Design review of a minibinder against 7,8-dihydroneopterin aldolase

This site poses a mixed chemical problem. Exposed leucines lie among charged side chains and loops with accessible backbone groups, so a binder must cover hydrophobic surface without leaving nearby polar atoms short of partners. The target was 7,8-dihydroneopterin aldolase from Chloroflexota, and the 64-residue minibinder met it with its second and third helices. All structures and changes in binding described here were computed from modelled interfaces, not measured.

Target sequence: MRRTVSDRHEDKIMLTGLELYGFHGVLDDEKTTSQKFIIDVCLYQDLTLSGRTDDLKLTTDYSSVYKIIKNVVENNSFNLIEALANEIANKIISNFLINKVMVTVEKPNAPIDGAIFSTIAVQVTRER

Starting binder: MKPLSEYTEEDLKEVFKNLDQVAEMYQYIQGIVSSGKMTDKERKVADRFIDLFPEFADEYVKNQ

Computed backbone of the complex, before any changes:
């Protein structure tokens, strides 16, 4: 039985602006030269109970989430940043008690001839 | 605690009768998830627990 109040909440834990270095891209130089990637994640989970009780046993340990993100970024080499984003999302969804995760991967130094930009990014969503 | 796969809907509703039981179940499930050895039957129970969690939270706050 579903309760509409919790369904309508957009409660989330956010890790934003995580600067990590890795080897992701289609170019040979991208597979051997480290690039910066900026990772944001939104972990969708009810925060009412943990917030009212101040009980760390009723929420997601965001330090553990960070360690998973770091491991995926540093210990893989993907051609596409959406593949990186998908792997991060899948690892998070399968290792924590959350309903949905949204992952943003930015590639601010993407090698695009002649382009001037702040960043290139993908954003993926994975639900249980 | 008994094996996670043996929890029925009624068992989960019993867990959700008080906060200490919910916290213990949360950590029990988290431990199994983190082990990387969660079975399909265990995942179904875990998914049901996650679905019930916000319903309990709403009732807990209302009954304060």
């Amino acid at each position: 039985m579903r309760r509409t109040v919790s369904d309508r909440h957009e409660d989330k834990i956010m890790l934003t602006g995580l600067e990590l270095y890795g080897f992701h891209g289609v170019l040979d130089d991208e597979k051997t030269t480290s690039q910066k990637f900026i990772i944001d994640v939104c972990l969708y989970q009810d925060l009412t109970l943990s917030g009212r009780t101040d009980d760390l046993k009723l929420t997601t340990d965001y330090s553990s989430v960070y360690k998973i993100i770091k491991n995926v970024v540093e210990n893989n080499s993907f051609n596409l940043i959406e593949a990186l984003a998908n792997e991060i999302a899948n690892k998070i969804i399968s290792n924590f008690l959350i309903n949905k995760v949204m992952v943003t991967v930015e590639k601010p130094n993407a090698p695009i001839d002649g382009a001037i930009f702040s960043t290139i990014a993908v954003q993926v969503t994975r639900e249980r | 605690m008994k094996p996670l796969s043996e929890y029925t809907e009624e068992d989960l509703k019993e867990v959700f009768k008080n906060l200490d039981q919910v916290a213990e179940m949360y950590q029990y499930i988290q431990g199994i998830v983190s082990s990387g050895k969660m079975t399909d039957k265990e995942r179904k129970v875990a998914d049901r627990f996650i679905d019930l969690f916000p319903e309990f939270a709403d009732e807990y706050v209302k009954n304060q």

Each round made one mutation in the incumbent, the best binder up to that point, and compared the two.

1. V61L lengthened a side chain on the binder's third helix that had rested against target Arg52. If tested, this variant should come out behind the incumbent, so it was set aside. Leucine reached target Thr48 as well as Arg52, but binder Ile50 and Asp51 lost touch with target Arg128. The extra reach may have disturbed the seating of the helix.

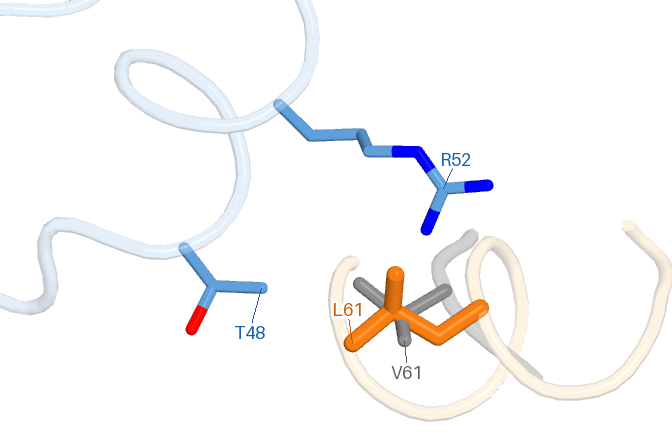
V61L beside target Thr48 and Arg52, with the old side chain in gray, the new one in orange and target residues in blue. Each close-up shows one of several predicted models, with close polar atoms joined by dashes; the text goes by what most predictions agree on, which may be fewer bonds.

2. E55Y replaced a glutamate on the same helix that had only grazed target Arg2. In simulations of the complex, the variant was predicted to bind less favorably than the incumbent, and it was discarded. The tyrosine lay against target Val5, while binder Ile50 and Asp51 again parted from target Arg128. Giving up an acid near the target's arginine-rich N-terminus may have cost more than the ring returned.

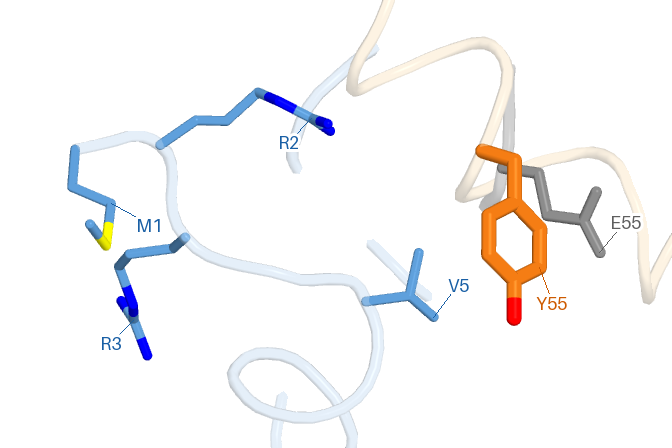
E55Y near target Met1, Arg2, Arg3 and Val5.

3. Q30E put a charge on a second-helix residue that had hydrogen-bonded to the backbone of target Asn95 and leaned on Phe96. The variant was dropped, with far weaker predicted binding. Glutamate lost the bond and only brushed target Phe96 and Leu97. Glutamine's amide can donate a hydrogen bond to a backbone carbonyl and a carboxylate cannot, which probably explained much of the loss.

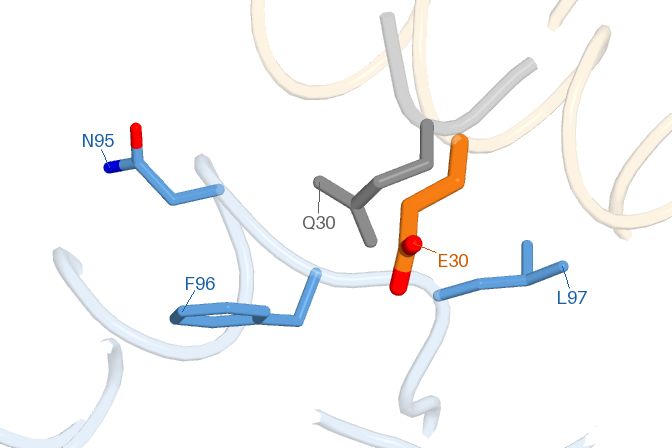
Q30E at target Asn95, Phe96 and Leu97.

4. Y26L exchanged a second-helix tyrosine that had covered target Leu58, Thr59 and Leu97 and hydrogen-bonded to Gln45 and the Thr59 backbone. The mutation severely impaired modelled binding and was not retained. Leucine touched only target Leu58, and binder Gln27 lost its bond to the backbone of target Lys57. New bonds from binder Gln30 and Ser34 did not compensate, suggesting that the site needed tyrosine's combination of a broad ring and a polar tip.

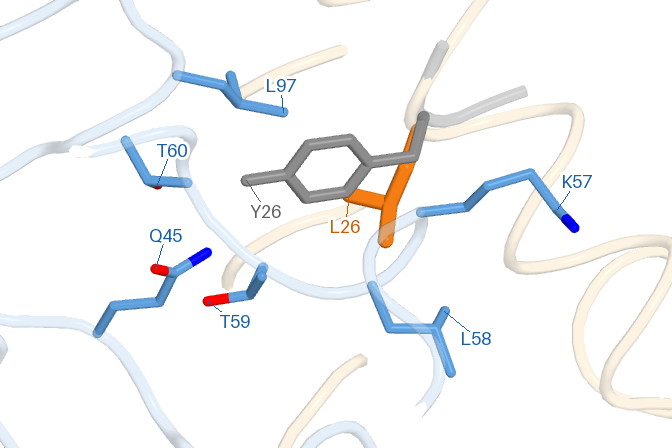
Y26L among target Gln45, Lys57, Leu58, Thr59, Thr60 and Leu97.

5. V33A trimmed a second-helix side chain that had sat against target Asn95. In a test it would be expected to finish ahead, and it became the incumbent. Alanine kept the contact, and binder Arg43 gained a hydrogen bond to the backbone of target Ser94, although it also came close to the like charge of Arg128. The smaller residue may have let the binder settle against this loop. Binder Ile50 and Asp51 lost target Arg128 here too, so that loss alone could not explain rounds 1 and 2.

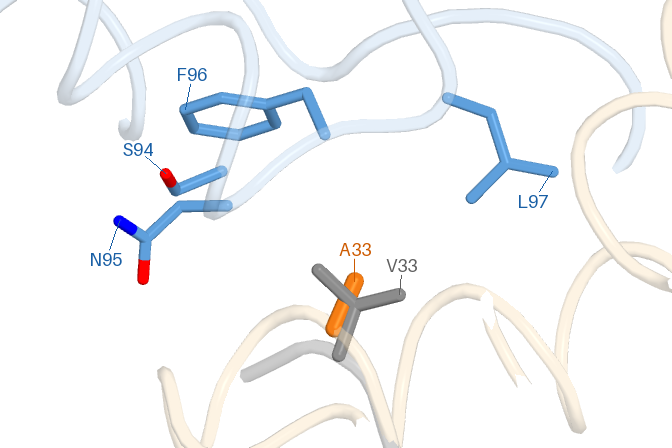
V33A beside target Ser94, Asn95, Phe96 and Leu97.

6. I50F placed an aromatic ring on the third helix, where isoleucine had contacted target Leu97. The simulated complex was far less favorable than the incumbent's, and the variant was rejected. Phenylalanine reached target Asn95, Phe96, Leu97 and Arg128, but the binder shifted. Its Tyr26 and Gln27 lost their bonds to the target backbone, and its Ile29 left target Leu97. The rigid ring apparently fitted only by displacing established contacts.

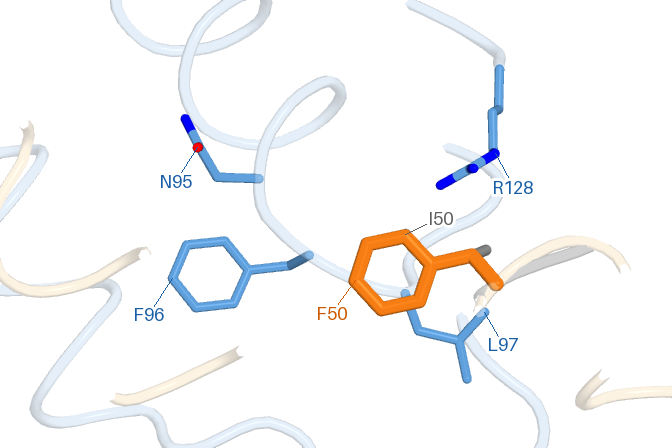
I50F with target Asn95, Phe96, Leu97 and Arg128, the old binder laid onto the new pose.

7. I29D substituted an acid for a second-helix isoleucine that had lain against target Leu97. This variant was dropped, as its computed binding was far worse. No reliable bound arrangement emerged, so its contacts could not be read. A plausible cause was the cost of stripping water from a carboxylate beside a leucine, perhaps compounded by aspartate's poor fit to helices.

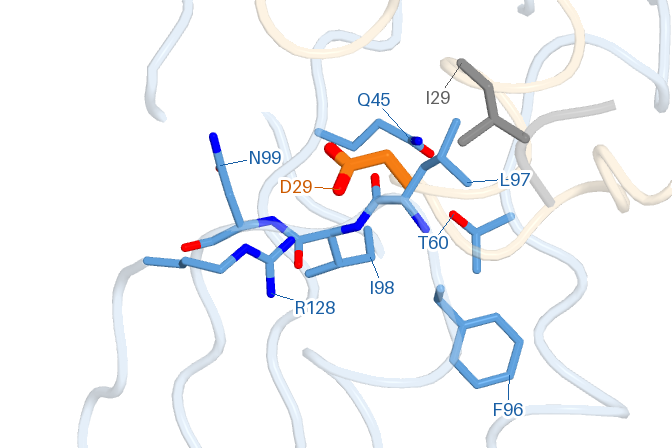
I29D near target Gln45, Thr60, Phe96, Leu97, Ile98, Asn99 and Arg128, the variant laid onto the earlier design's pose.

8. D58E added a methylene to a third-helix acid that had formed a salt bridge with target Arg8. The mutation left predicted binding about where it was, and the incumbent stayed. Glutamate preserved the bridge, while binder Ala57 slipped off target Thr48. The flexible arginine seemed able to meet an acid of either length.

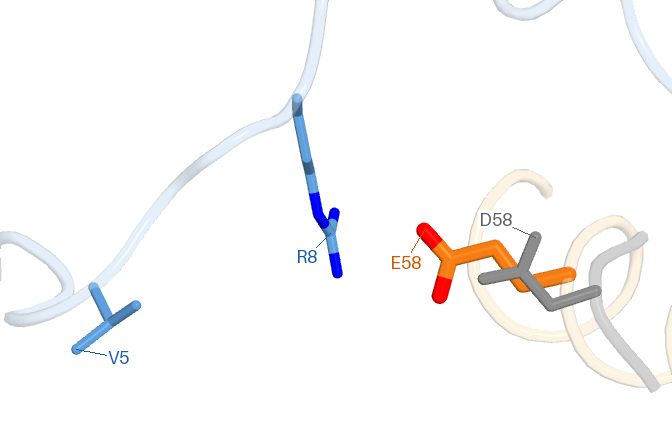
D58E near target Val5 and Arg8.

9. Q30H exchanged the binder glutamine that had bonded to the backbone of target Asn95 and by then touched both Phe96 and Leu97. If tested, the variant should trail the incumbent, and it was not adopted. Histidine kept the hydrogen bond and the Phe96 contact but lost Leu97. Its ability to donate that bond may explain why the penalty was milder than glutamate's, though the ring seemed a poorer fit than the amide.

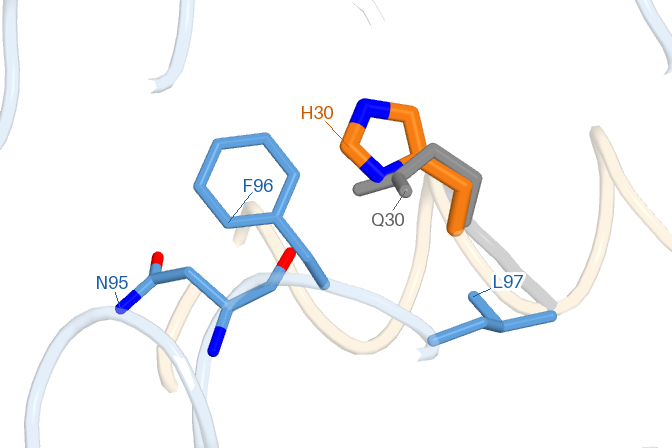
Q30H at target Asn95, Phe96 and Leu97.

10. A23Y enlarged a second-helix alanine that had nestled against target Lys57 and Leu58. In simulations the variant's predicted binding was much less favorable, and it was discarded. Tyrosine hydrogen-bonded to target Asp55 and still touched Leu58. However, binder Leu19 lost target Thr53 and Leu58, and binder Tyr26 lost its bond to the target's Thr59 backbone. The ring probably propped the helix away from the surface.

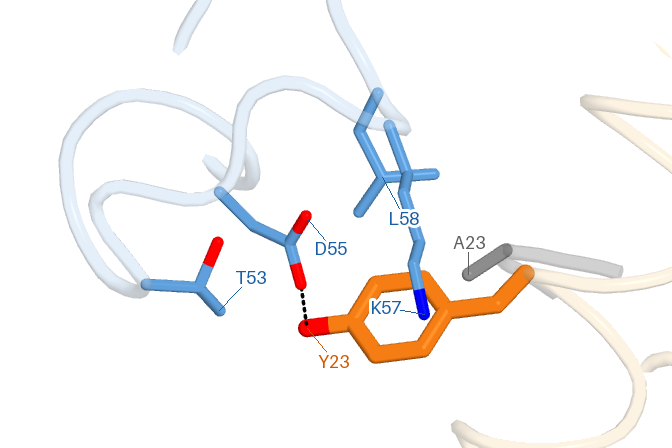
A23Y among target Thr53, Asp55, Lys57 and Leu58.

11. D47K reversed the charge of a third-helix residue that had formed a salt bridge with target Arg128. The variant was dropped for a large loss in predicted binding. Lysine made only glancing contact with that arginine, and binder Arg43 lost its bond to target Ser94. Replacing an attraction with a repulsion was the likely cause.

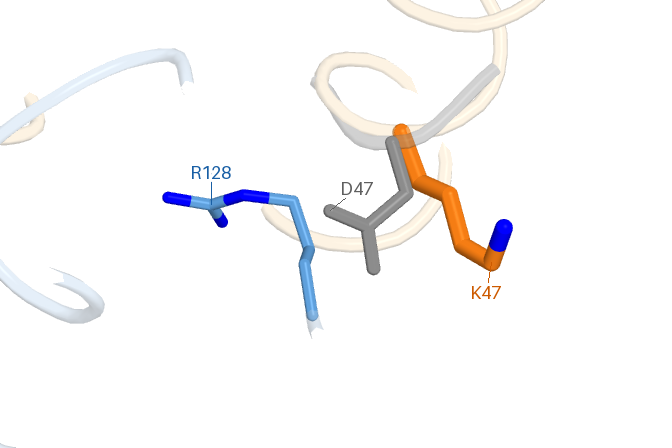
D47K beside target Arg128.

12. A46Q lengthened a third-helix residue that had made no consistent contact with the target. The mutation improved modelled binding and joined V33A in the incumbent. Glutamine only skimmed target Phe96 and Leu97, but binder Ile50 regained target Arg128 and binder Asp51 restored its salt bridge to it. Binder Arg43 moved away from that like charge, giving up its bond to target Ser94. The benefit therefore seemed mostly indirect.

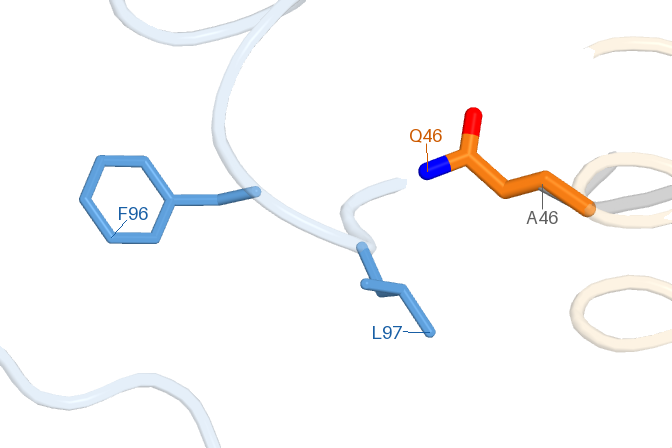
A46Q near target Phe96 and Leu97.

13. Q30L removed the binder amide that had bonded to the target's Asn95 backbone while resting on Phe96 and Leu97. A test would be expected to put this variant far behind the incumbent, so glutamine stayed. Leucine retained both nonpolar contacts but could not make the hydrogen bond. With no other contact changes apparent, this was the clearest evidence that the bond mattered.

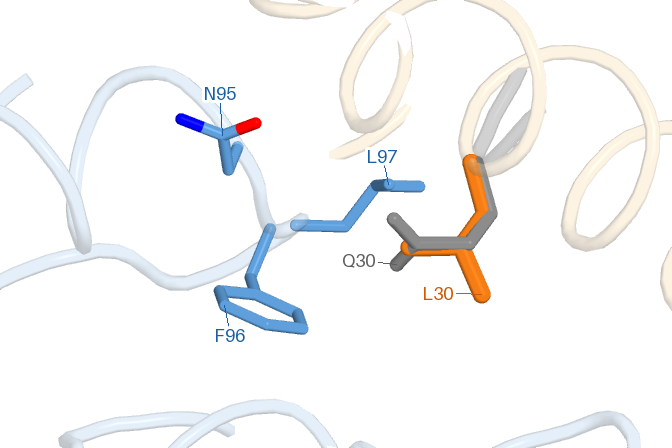
Q30L at target Asn95, Phe96 and Leu97.

14. Q30I put a beta-branched side chain in place of the same glutamine, again at target Asn95, Phe96 and Leu97. The variant was computed to bind far less favorably and was rejected. Isoleucine touched Phe96 and Leu97 without bonding to Asn95, and binder Tyr26 also lost its bond to the target's Thr59 backbone. Hydrophobic contact again appeared unable to stand in for a donor.

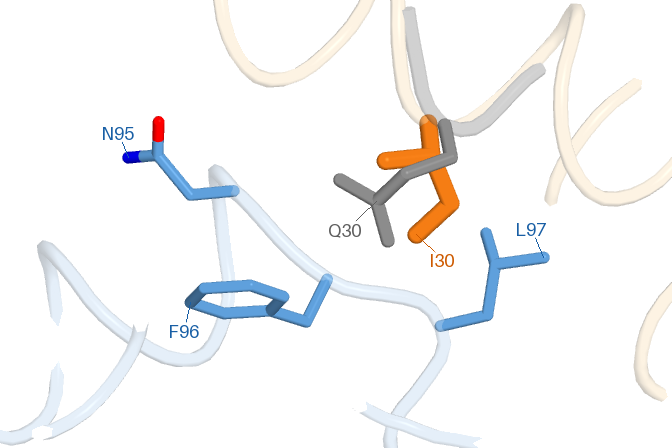
Q30I at target Asn95, Phe96 and Leu97.

15. I50M swapped the binder isoleucine lying against target Leu97 and Arg128 for a longer, unbranched residue. The variant was kept as the incumbent, with better predicted binding. Methionine held both contacts and extended to target Ile98 and Asn99. Binder Arg43 recovered its bond to the target's Ser94 backbone, and binder Gln46 settled onto target Leu97. Flexibility probably let methionine follow the surface without moving the binder as phenylalanine had.

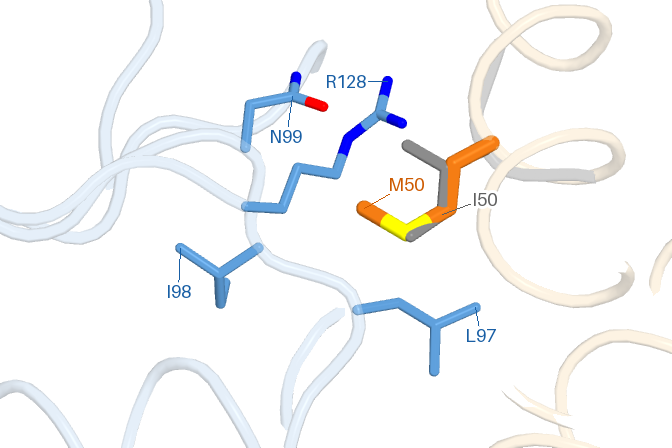
I50M among target Leu97, Ile98, Asn99 and Arg128.

16. M50F replaced that methionine, which had spanned target Leu97, Ile98, Asn99 and Arg128. The mutation sharply weakened computed binding and was not carried forward. The ring lay against target Asn95, Phe96 and Leu97, and the binder shifted, losing the same Tyr26, Gln27 and Ile29 contacts as in round 6. A new salt bridge from binder Glu24 to target Lys57 did not offset this. The repeat suggested a poor match of shape at this position.

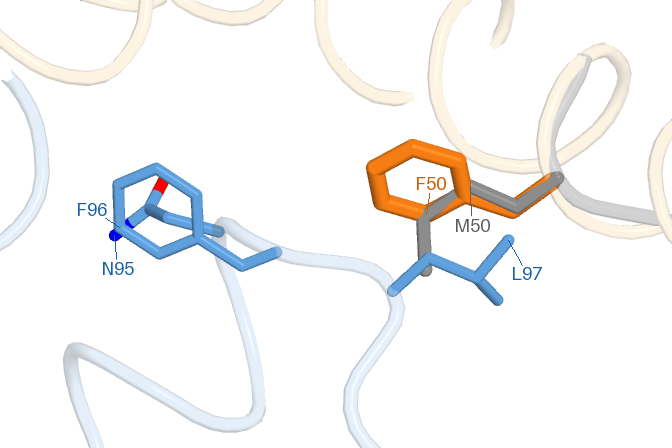
M50F with target Asn95, Phe96 and Leu97, the old binder laid onto the new pose.

17. A23V added modest bulk to the binder alanine facing target Lys57 and Leu58. If tested, it should fall behind the incumbent, so alanine remained. Valine kept both contacts, yet binder Leu19 and Tyr26 suffered the same losses as with A23Y. The milder penalty fitted the idea of a tight gap that tolerated larger side chains progressively less well.

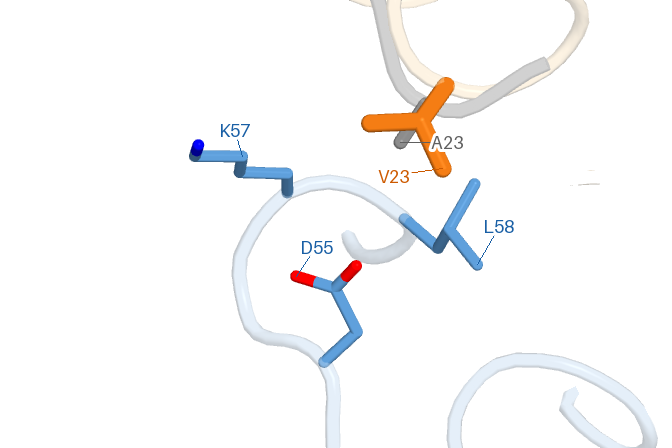
A23V beside target Asp55, Lys57 and Leu58.

The best design combined V33A, A46Q and I50M. Its modelled interface was a confident prediction, and its computed binding was far better than that of the starting binder.

Final binder: MKPLSEYTEEDLKEVFKNLDQVAEMYQYIQGIASSGKMTDKERKVQDRFMDLFPEFADEYVKNQ

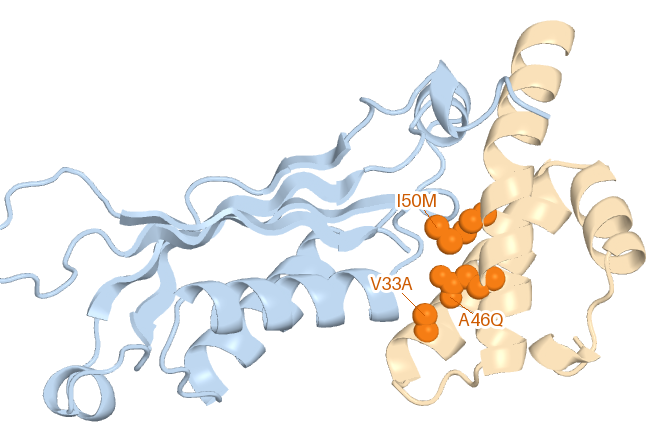
The final complex, with the target in pale blue, the binder in pale orange and the side chains that differ from the start as orange spheres.

Against this target, the predictions favored hydrophobic cover of its Leu97 together with hydrogen bonds to the surrounding loop backbones. On the binder, that meant tyrosine at 26, glutamine at 30 for the target's Asn95 backbone, nonpolar isoleucine at 29 and flexible methionine at 50, with glutamine at 46 at the edge. Binder Leu19, Phe53, Phe56 and Tyr60 covered target Leu49, and binder Gln27 bonded to the target's Lys57 backbone, though none of these was mutated.

The predictions also favored alanine at binder positions 23 and 33, an acid at 47 facing target Arg128, and either acid at 58 for target Arg8. They argued against added bulk at 23 or 61, an aromatic ring at 50 or 55, a charge at 29, a positive residue at 47 and any loss of the donor at 30. New contacts were generally a poor trade when they cost the binder its hydrogen bonds to the target's Lys57, Thr59 or Asn95 backbone.